# Antibody substitutions against a bacterial acyl carrier protein

The starting design was an antibody Fv set against the helices of a bacterial acyl carrier protein.

Target: MTDEIKLELLADLFECEVEDLSAEMSVDEIENWDSMTKLSLIVLMDDECGKTLTSDGIKAFKTVRDIMDFMG

Starting design: VH: QVQLQESGPGLVKPSETLSLTCSVSGGSKRFGYSTWIRQPPGKGLEWVGYIFSRSITSYNPSLKSRITISVAPSKNHFSLELTSMTAADTAVYYCARDSYSSEDLRDYWGQGTLVTVSS VL: DIVMTQSPVSLPVTPGEPASISCNSSQSEDDLPGLFFLDWYLQKPGQSPKLMIYLGSILEFGVPDRFSGSGSGTDFTLKISRVEAEDVGVYYCMQKMKGRRTFGPGTRVDIK

Modelled complex:
């Protein structure tokens, strides 16, 4: 999965434009970085990336790049 | 409040294609998965497939060559096409969509539409 | 091929008493601390299904706290601590596994 596809998936999850999302952004800069988005990310990682994302894994994410790296 | 409604033909001839649309009204800021589920009369639920976002789909493996699910650009409706219908495909077809805000997940279902395949 | 089973097939209940419904999957999904990739739905007579429990243990909005879910590996349980008349219907489990969704066959709960 390319970085472009990863950013498109994350932009859809966050309900933002892909142009407004970059790998360098802090997760704190994401307007919709809330409890339900984190649960949706857990489900999406299992469904589309074959990855098991835990609550500890989510807490470790500092940047969008960290999320993208976990996606594989 | 979010409301879903299935629309399409109630009767389909064998070998034809079923085409259903789910209309979504009412507002939530964010949507997750848009899903089709069916229930043969007197039987249990069967997952048909989902679409996440505009293009990411997953289909029931027992049906997957016959399924196409798509969503309109506005996300105000999504569709199911099921090809090569047989009597075994007679069922109530439901559409469902999850919708969420900061701390709330809501799961919304249409009231279902009966599709009968005439033998 | 994932095969889901539920037991019992039918569960007569008396209001005020506890109830327990089991769900089993032929394939395990990765466990999460406090969460599972299994949801529970209730279909009341004449109605569409309604999500009751999400990711094994999260109650859907408006679902009373007398409902709870638990499980590990391939075995999952929904419990009602004190059954009420409004709880009648068919309960379905549904496993999420790598993009696939598989419903169990259902457990019918009726007032005795």
């Amino acid at each position: 999965m390319t970085d472009e596809i990863k950013l498109e998936l994350l932009a859809d999850l966050f309900e933002c434009e892909v142009e407004d999302l970059s790998a360098e952004m802090s997760v704190d800069e994401i307007e919709n970085w809330d409890s339900m988005t984190k649960l949706s990310l857990i489900v999406l990682m299992d469904d589309e990336c074959g990855k098991t994302l835990t609550s500890d894994g989510i807490k470790a994410f500092k940047t969008v790049r960290d999320i993208m790296d976990f996606m594989g | 409040q979010v409301q879903l409604q299935e629309s399409g033909p109630g009767l389909v001839k064998p070998s034809e294609t079923l085409s259903l649309t789910c209309s979504v009204s009412g507002g939530s800021k964010r949507f997750g998965y848009s899903t089709w589920i069916r229930q043969p009369p007197g039987k249990g639920l069967e997952w048909v497939g989902y679409i996440f976002s505009r293009s990411i789909t997953s289909y029931n493996p027992s049906l997957k060559s016959r399924i196409t699910i798509s969503v309109a650009p506005s996300k105000n409706h999504f569709s199911l096409e099921l090809t090569s219908m047989t009597a075994a495909d007679t069922a109530v077809y439901y559409c469902a969509r999850d919708s969420y805000s900061s701390e709330d997940l809501r799961d919304y279902w249409g009231q279902g539409t009966l599709v009968t395949v005439s033998s | 091929d994932i095969v889901m089973t539920q037991s019992p097939v039918s569960l007569p209940v008396t209001p005020g008493e506890p109830a327990s419904i089991s769900c089993n999957s032929s394939q395990s999904e990765d466990d999460l601390p406090g969460l599972f990739f299994l949801d529970w739905y209730l279909q009341k007579p004449g109605q569409s299904p309604k999500l009751m429990i999400y990711l094994g243990s999260i109650l859907e909005f408006g679902v009373p706290d007398r409902f709870s879910g638990s499980g590990s590996g391939t075995d999952f349980t929904l419990k009602i601590s004190r059954v009420e008349a409004e709880d009648v219907g068919v309960y379905y489990c549904m496993q999420k596994m790598k993009g696939r969704r598989t419903f169990g066959p259902g457990t019918r709960v009726d007032i005795k």

All structures and outcomes here were computed, and none was tested experimentally. Numbering is sequential along each chain; antibody residues are labelled heavy or light, and the rest are the target's.

The heavy chain lay over target Leu9, Asp12 and Leu44, with heavy Tyr33 and Tyr50 hydrogen-bonded to Asp47 and Glu48, respectively. The light chain covered hydrophobic Leu39, Ile42 and Val43, while light Lys98 and Arg101 formed salt bridges to Asp46 and Asp47.

## Round 1: heavy I56L, Y100R

There was reason to expect stronger binding from this pair, which became the current lead. Heavy Tyr100 in CDR-H3 had only grazed the target; arginine formed a salt bridge with Asp34 and hydrogen bonds to Glu15 and Thr37. Heavy Leu56 kept isoleucine's contacts with Leu9 and Glu48. Positive charge plausibly suited the acidic loop, though neither substitution was isolated.

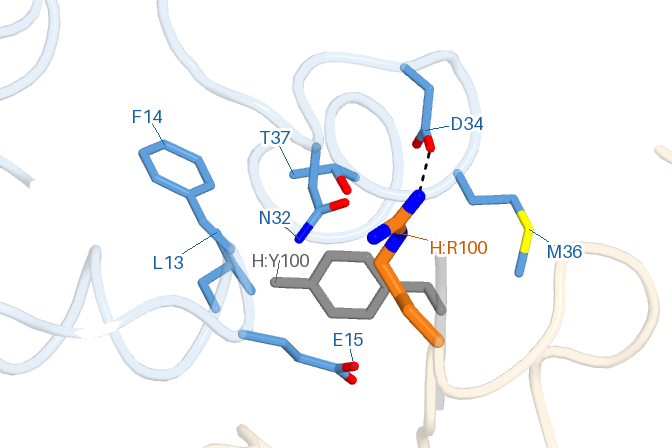
Heavy Y100R near target Glu15, Asp34 and Thr37, with the old binder overlaid on the new pose, old side chain gray, new orange and target blue. Throughout, dashed lines are the polar contacts of just the one model drawn; the discussion ignores those that don't recur across predictions.

## Round 2: heavy S99D; light I58L

The predicted hold was neither tighter nor looser, and the lead stayed. Light position 58 rested on Leu39 with either hydrophobic side chain. Heavy Ser99 had only brushed Glu15, so little was lost when aspartate made no lasting contact.

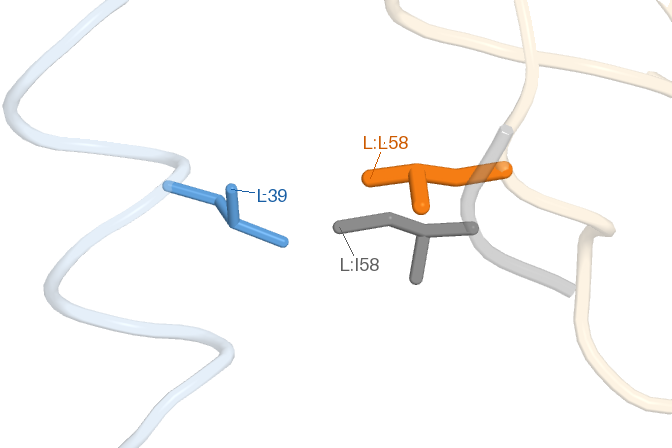
Light I58L beside target Leu39.

## Round 3: heavy F52I, S53R; light L35V, R101K

These substitutions greatly decreased predicted affinity and were dropped. Heavy Phe52 had covered Leu9, Leu13 and Leu44, heavy Ser53 had hydrogen-bonded to Asp12, and light Arg101 had paired with Asp47; light Leu35 was peripheral. The variant could not be placed reliably, leaving the cause unknown.

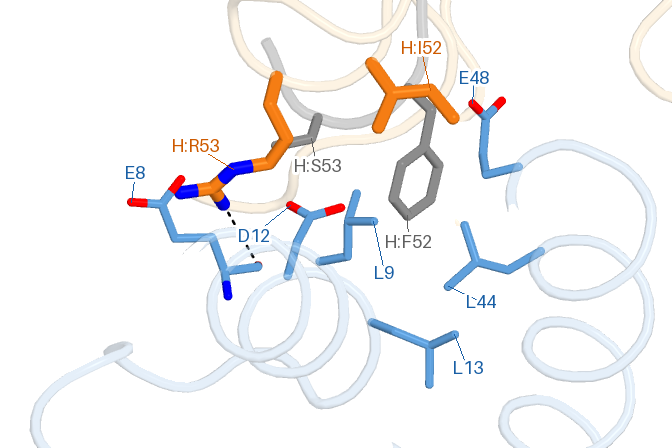
Heavy S53R and F52I near target Leu9, Asp12, Leu13 and Leu44.

## Round 4: heavy Y33N, R106Y

Much weaker binding was expected, so the lead stood. Heavy Tyr33 had touched Val43 and hydrogen-bonded to Asp47, while heavy Arg106 had bonded to Ser40 and the Met36 backbone. Neither replacement held a contact, and the pose moved. Asparagine may have been too short to reach.

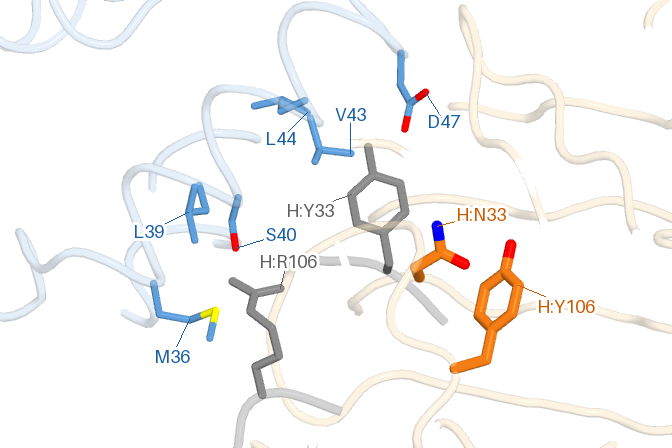
Heavy Y33N and R106Y near target Met36, Ser40, Val43 and Asp47.

## Round 5: light K98R, G99A

The modelled hold loosened, and the pair was discarded. Both CDR-L3 positions kept their backbone hydrogen bonds to Asp46 and Asp47, and arginine preserved the Asp46 salt bridge. Each even added packing, so these local contacts did not explain the decline.

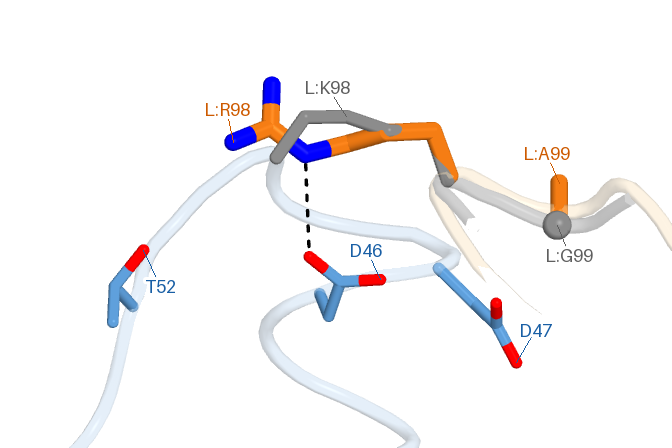
Light K98R and G99A beside target Asp46 and Asp47.

## Round 6: heavy R30Y, Y50K; light F37D, Y54L

Predicted affinity fell sharply, and none was kept. Heavy position 30 traded salt bridges with Glu8 and Asp12 for hydrogen bonds to Glu17, while heavy Lys50 replaced the Glu48 hydrogen bond with a salt bridge. Light Asp37 lost phenylalanine's packing against Ile42, Val43 and Asp46, and light Leu54 left Leu39. A carboxylate probably suited that hydrophobic, acid-edged patch poorly.

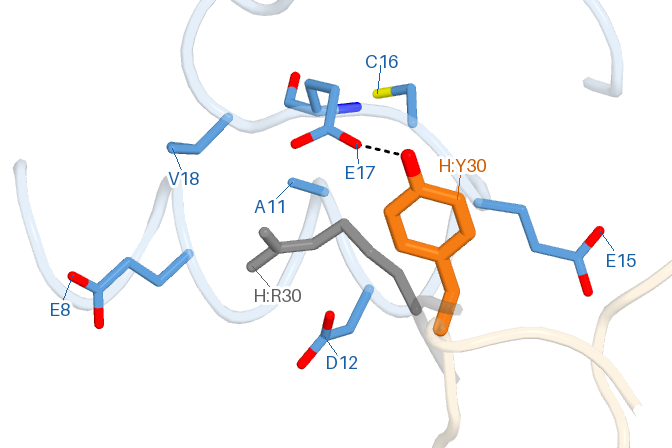
Heavy R30Y near target Glu8, Asp12, Glu15 and Glu17.

## Round 7: heavy G32A, Y50F, L56I; light D31Y

There was reason to expect far weaker binding, and the lead remained. Without tyrosine's hydroxyl, heavy Phe50 lost the hydrogen bond to Glu48, one possible cause. Heavy Ala32 lost a faint contact with Asp12, heavy Ile56 retained Leu9 and Glu48, and light Tyr31 gained packing on Ile42.

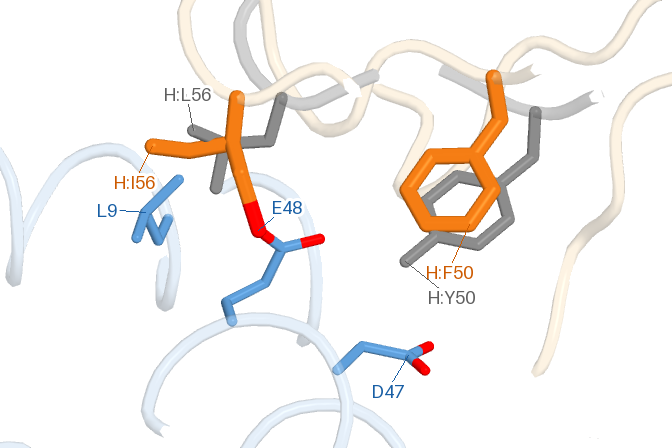
Heavy L56I and Y50F near target Leu9, Asp47 and Glu48.

## Round 8: heavy R30G, F52I

The computed hold was about the same, leaving the lead in place. Glycine gave up all of heavy Arg30's contacts, including salt bridges to Glu8 and Asp12, suggesting they were dispensable. Heavy Ile52 kept Leu9 but exchanged Leu13 and Leu44 for Glu48.

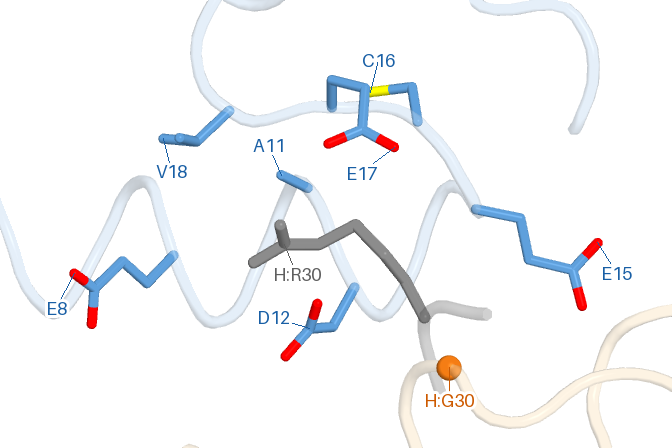
Heavy R30G near target Glu8, Asp12 and Glu15.

## Round 9: heavy R30D, L56I; light E29D, Y54P

This set strongly decreased predicted affinity and was discarded. Heavy Asp30 lost arginine's salt bridges, heavy Ile56 slipped off Leu9, and light Pro54 lost Leu39. Light position 29 remained acidic beside Asp46. Since glycine had been tolerated at heavy 30, charge repulsion or the lost packing seemed likelier causes than arginine's absence.

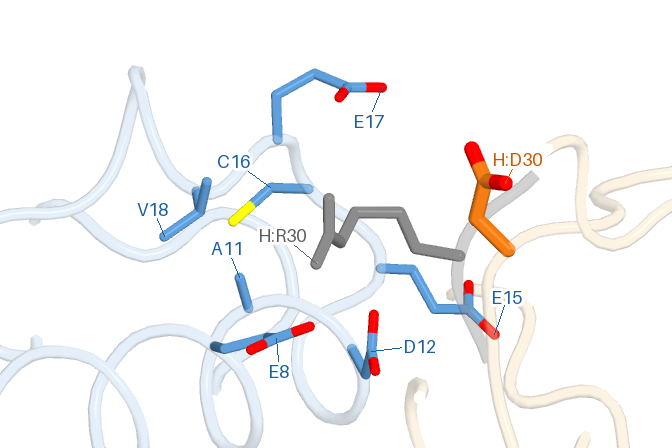
Heavy R30D near target Glu8, Asp12 and Glu15.

## Round 10: heavy K29R, F52I; light L35I, E60A

Binding was expected to be stronger, and this became the current lead. Heavy Arg29 reached Glu15, where lysine had held no contact, and light Ile35 settled onto Leu39, which leucine had only skimmed. Heavy Ile52 again touched Leu9 and Glu48, while the heavy Phe31 and Gly32 backbones bonded to Asp12. Light position 60 made no steady contact either way, though losing its charge may have helped against an acidic target. No single substitution could be credited.

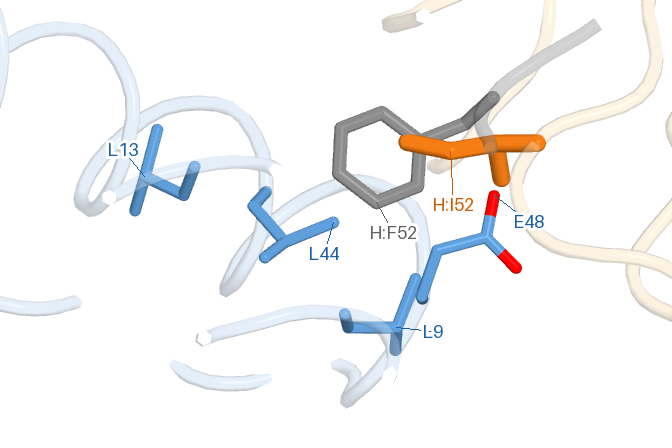
Heavy F52I among target Leu9, Leu13, Leu44 and Glu48.

## Round 11: heavy Y50S, L56F; light L32V, Y54L

The predicted hold became much looser, so the lead stood. Heavy Phe56 added a contact with Met1, but heavy Ser50 lost Glu48. Light Val32 withdrew from Ile42 and only grazed Thr52 and Thr54, and light Leu54 lost Met36. The smaller side chains apparently could not span these gaps.

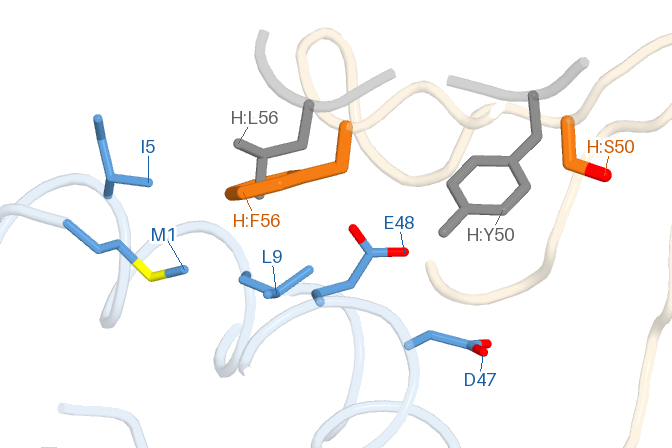
Heavy L56F and Y50S near target Met1, Ile5, Leu9 and Glu48.

## Round 12: heavy R30K, Y33R, S53T, L56Q

Modelled affinity was essentially unaltered, and the lead stayed. Heavy Arg33 replaced tyrosine's hydrogen bond with salt bridges to Asp47 and Glu48, perhaps offsetting losses elsewhere. Heavy Lys30 largely disengaged, heavy Thr53 packed against Glu8 instead of hydrogen-bonding, and heavy Gln56 kept Ile5 and Leu9 but lost Glu48.

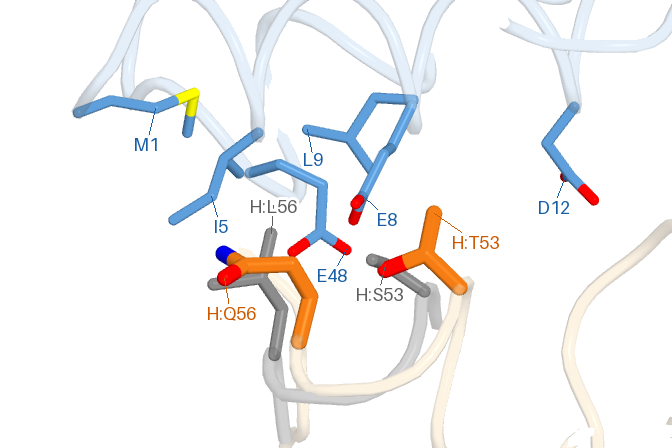
Heavy L56Q and S53T near target Ile5, Glu8, Leu9 and Glu48.

## Round 13: heavy R30N, L56V; light K98S, R101H

There was reason to expect much weaker binding, and the set was dropped. Light Ser98 and His101 made hydrogen bonds to Asp46 and Asp47, respectively, but both salt bridges disappeared, plausibly a costly loss on this acidic helix. Heavy Asn30 left the target, and the shorter heavy Val56 lost Ile5.

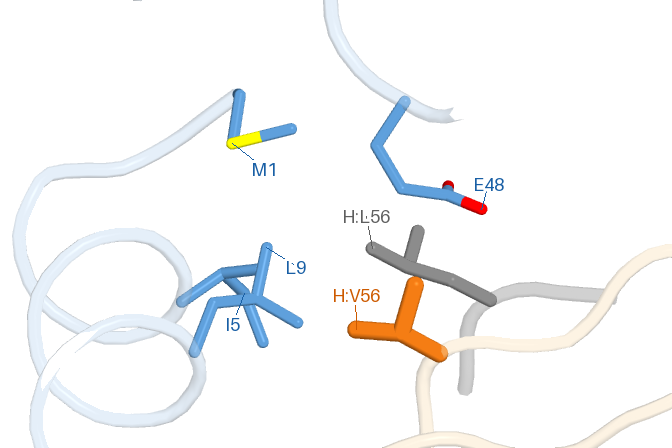
Heavy L56V near target Ile5, Leu9 and Glu48.

## Round 14: heavy R30G, F31L, R100Y; light K98G

The computed hold was about unchanged, so the lead remained. Heavy Gly30 gave up most of arginine's packing, while heavy Leu31 traded a backbone bond to Asp12 for hydrophobic contacts with Leu9, Leu13 and Leu44. Heavy Arg100 had already drifted to the margin, where tyrosine also sat. Light Gly98 kept only the backbone bond to Asp46, suggesting that this salt bridge was expendable or compensated.

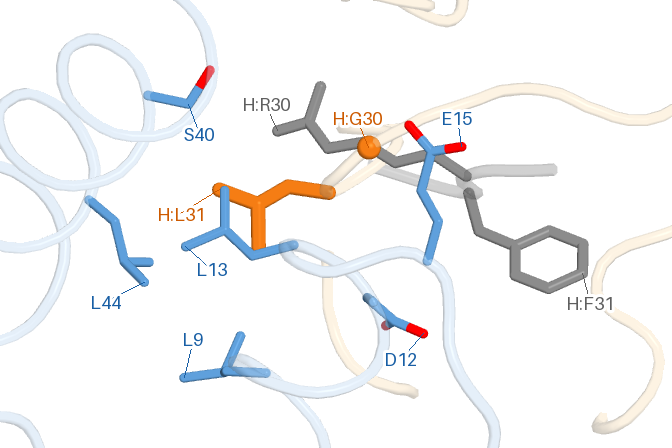
Heavy R30G and F31L near target Leu9, Asp12, Leu13 and Leu44.

## Round 15: light Y54W, K96W

These substitutions decreased predicted affinity and were not kept. Light Trp54, in the framework, added Leu39 to tyrosine's Met36 contact, and light Trp96 touched Val43 as lysine had. The contacts offered no explanation, though added bulk or lost positive charge may have mattered.

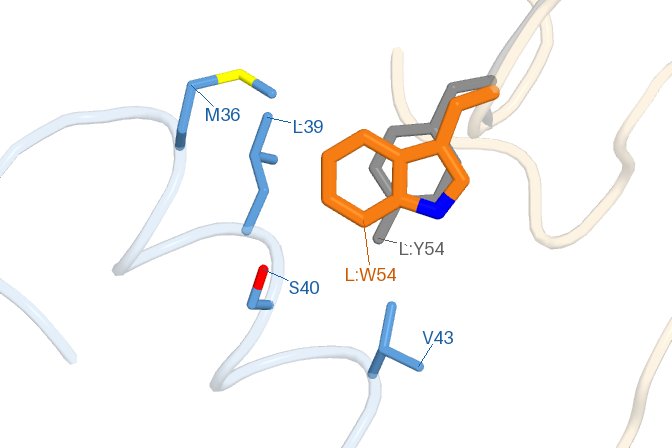
Light Y54W beside target Met36 and Leu39.

## The final design

The round 10 design was best overall, with a confidently modelled interface and much stronger predicted binding than the start. It carried heavy K29R, F52I, I56L and Y100R, plus light L35I and E60A.

Final design: VH: QVQLQESGPGLVKPSETLSLTCSVSGGSRRFGYSTWIRQPPGKGLEWVGYIISRSLTSYNPSLKSRITISVAPSKNHFSLELTSMTAADTAVYYCARDSRSSEDLRDYWGQGTLVTVSS VL: DIVMTQSPVSLPVTPGEPASISCNSSQSEDDLPGIFFLDWYLQKPGQSPKLMIYLGSILAFGVPDRFSGSGSGTDFTLKISRVEAEDVGVYYCMQKMKGRRTFGPGTRVDIK

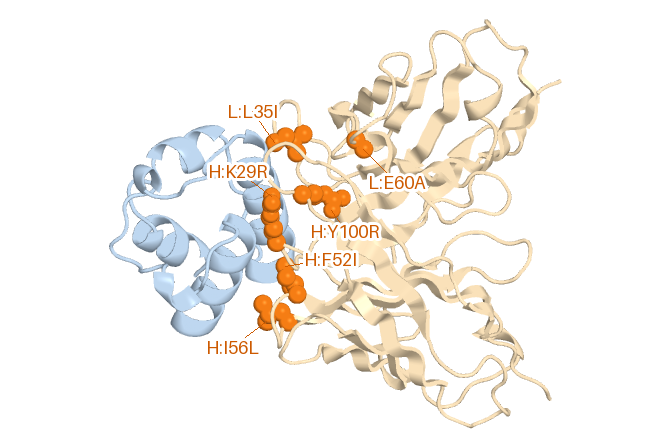
The final complex, target pale blue and binder pale orange, with side chains differing from the start as orange spheres.

## What the predictions favor

The predictions favored hydrophobic coverage bordered by partners for the target's acids, although grouped substitutions left individual roles inferred. Heavy Ile52 and Leu56 covered Leu9, while light Leu32, Ile35, Phe37 and Leu55 covered Leu39, Ile42 and Val43.

Among the acids, Asp12 took backbone hydrogen bonds from CDR-H1 and Asp46 one from CDR-L3. Asp47 favored light Arg101 and a long hydrogen-bond donor, tyrosine or arginine, at heavy 33. Glu48 favored heavy Tyr50. Every variant replacing heavy Tyr50, light Tyr54 or light Arg101 was predicted to bind worse, whereas heavy Arg30 could be spared.

The predictions argued against adding acidic residues at the interface, shortening side chains that reach Asp47, Glu48 or the hydrophobic patch, and adding bulk merely to gain contacts.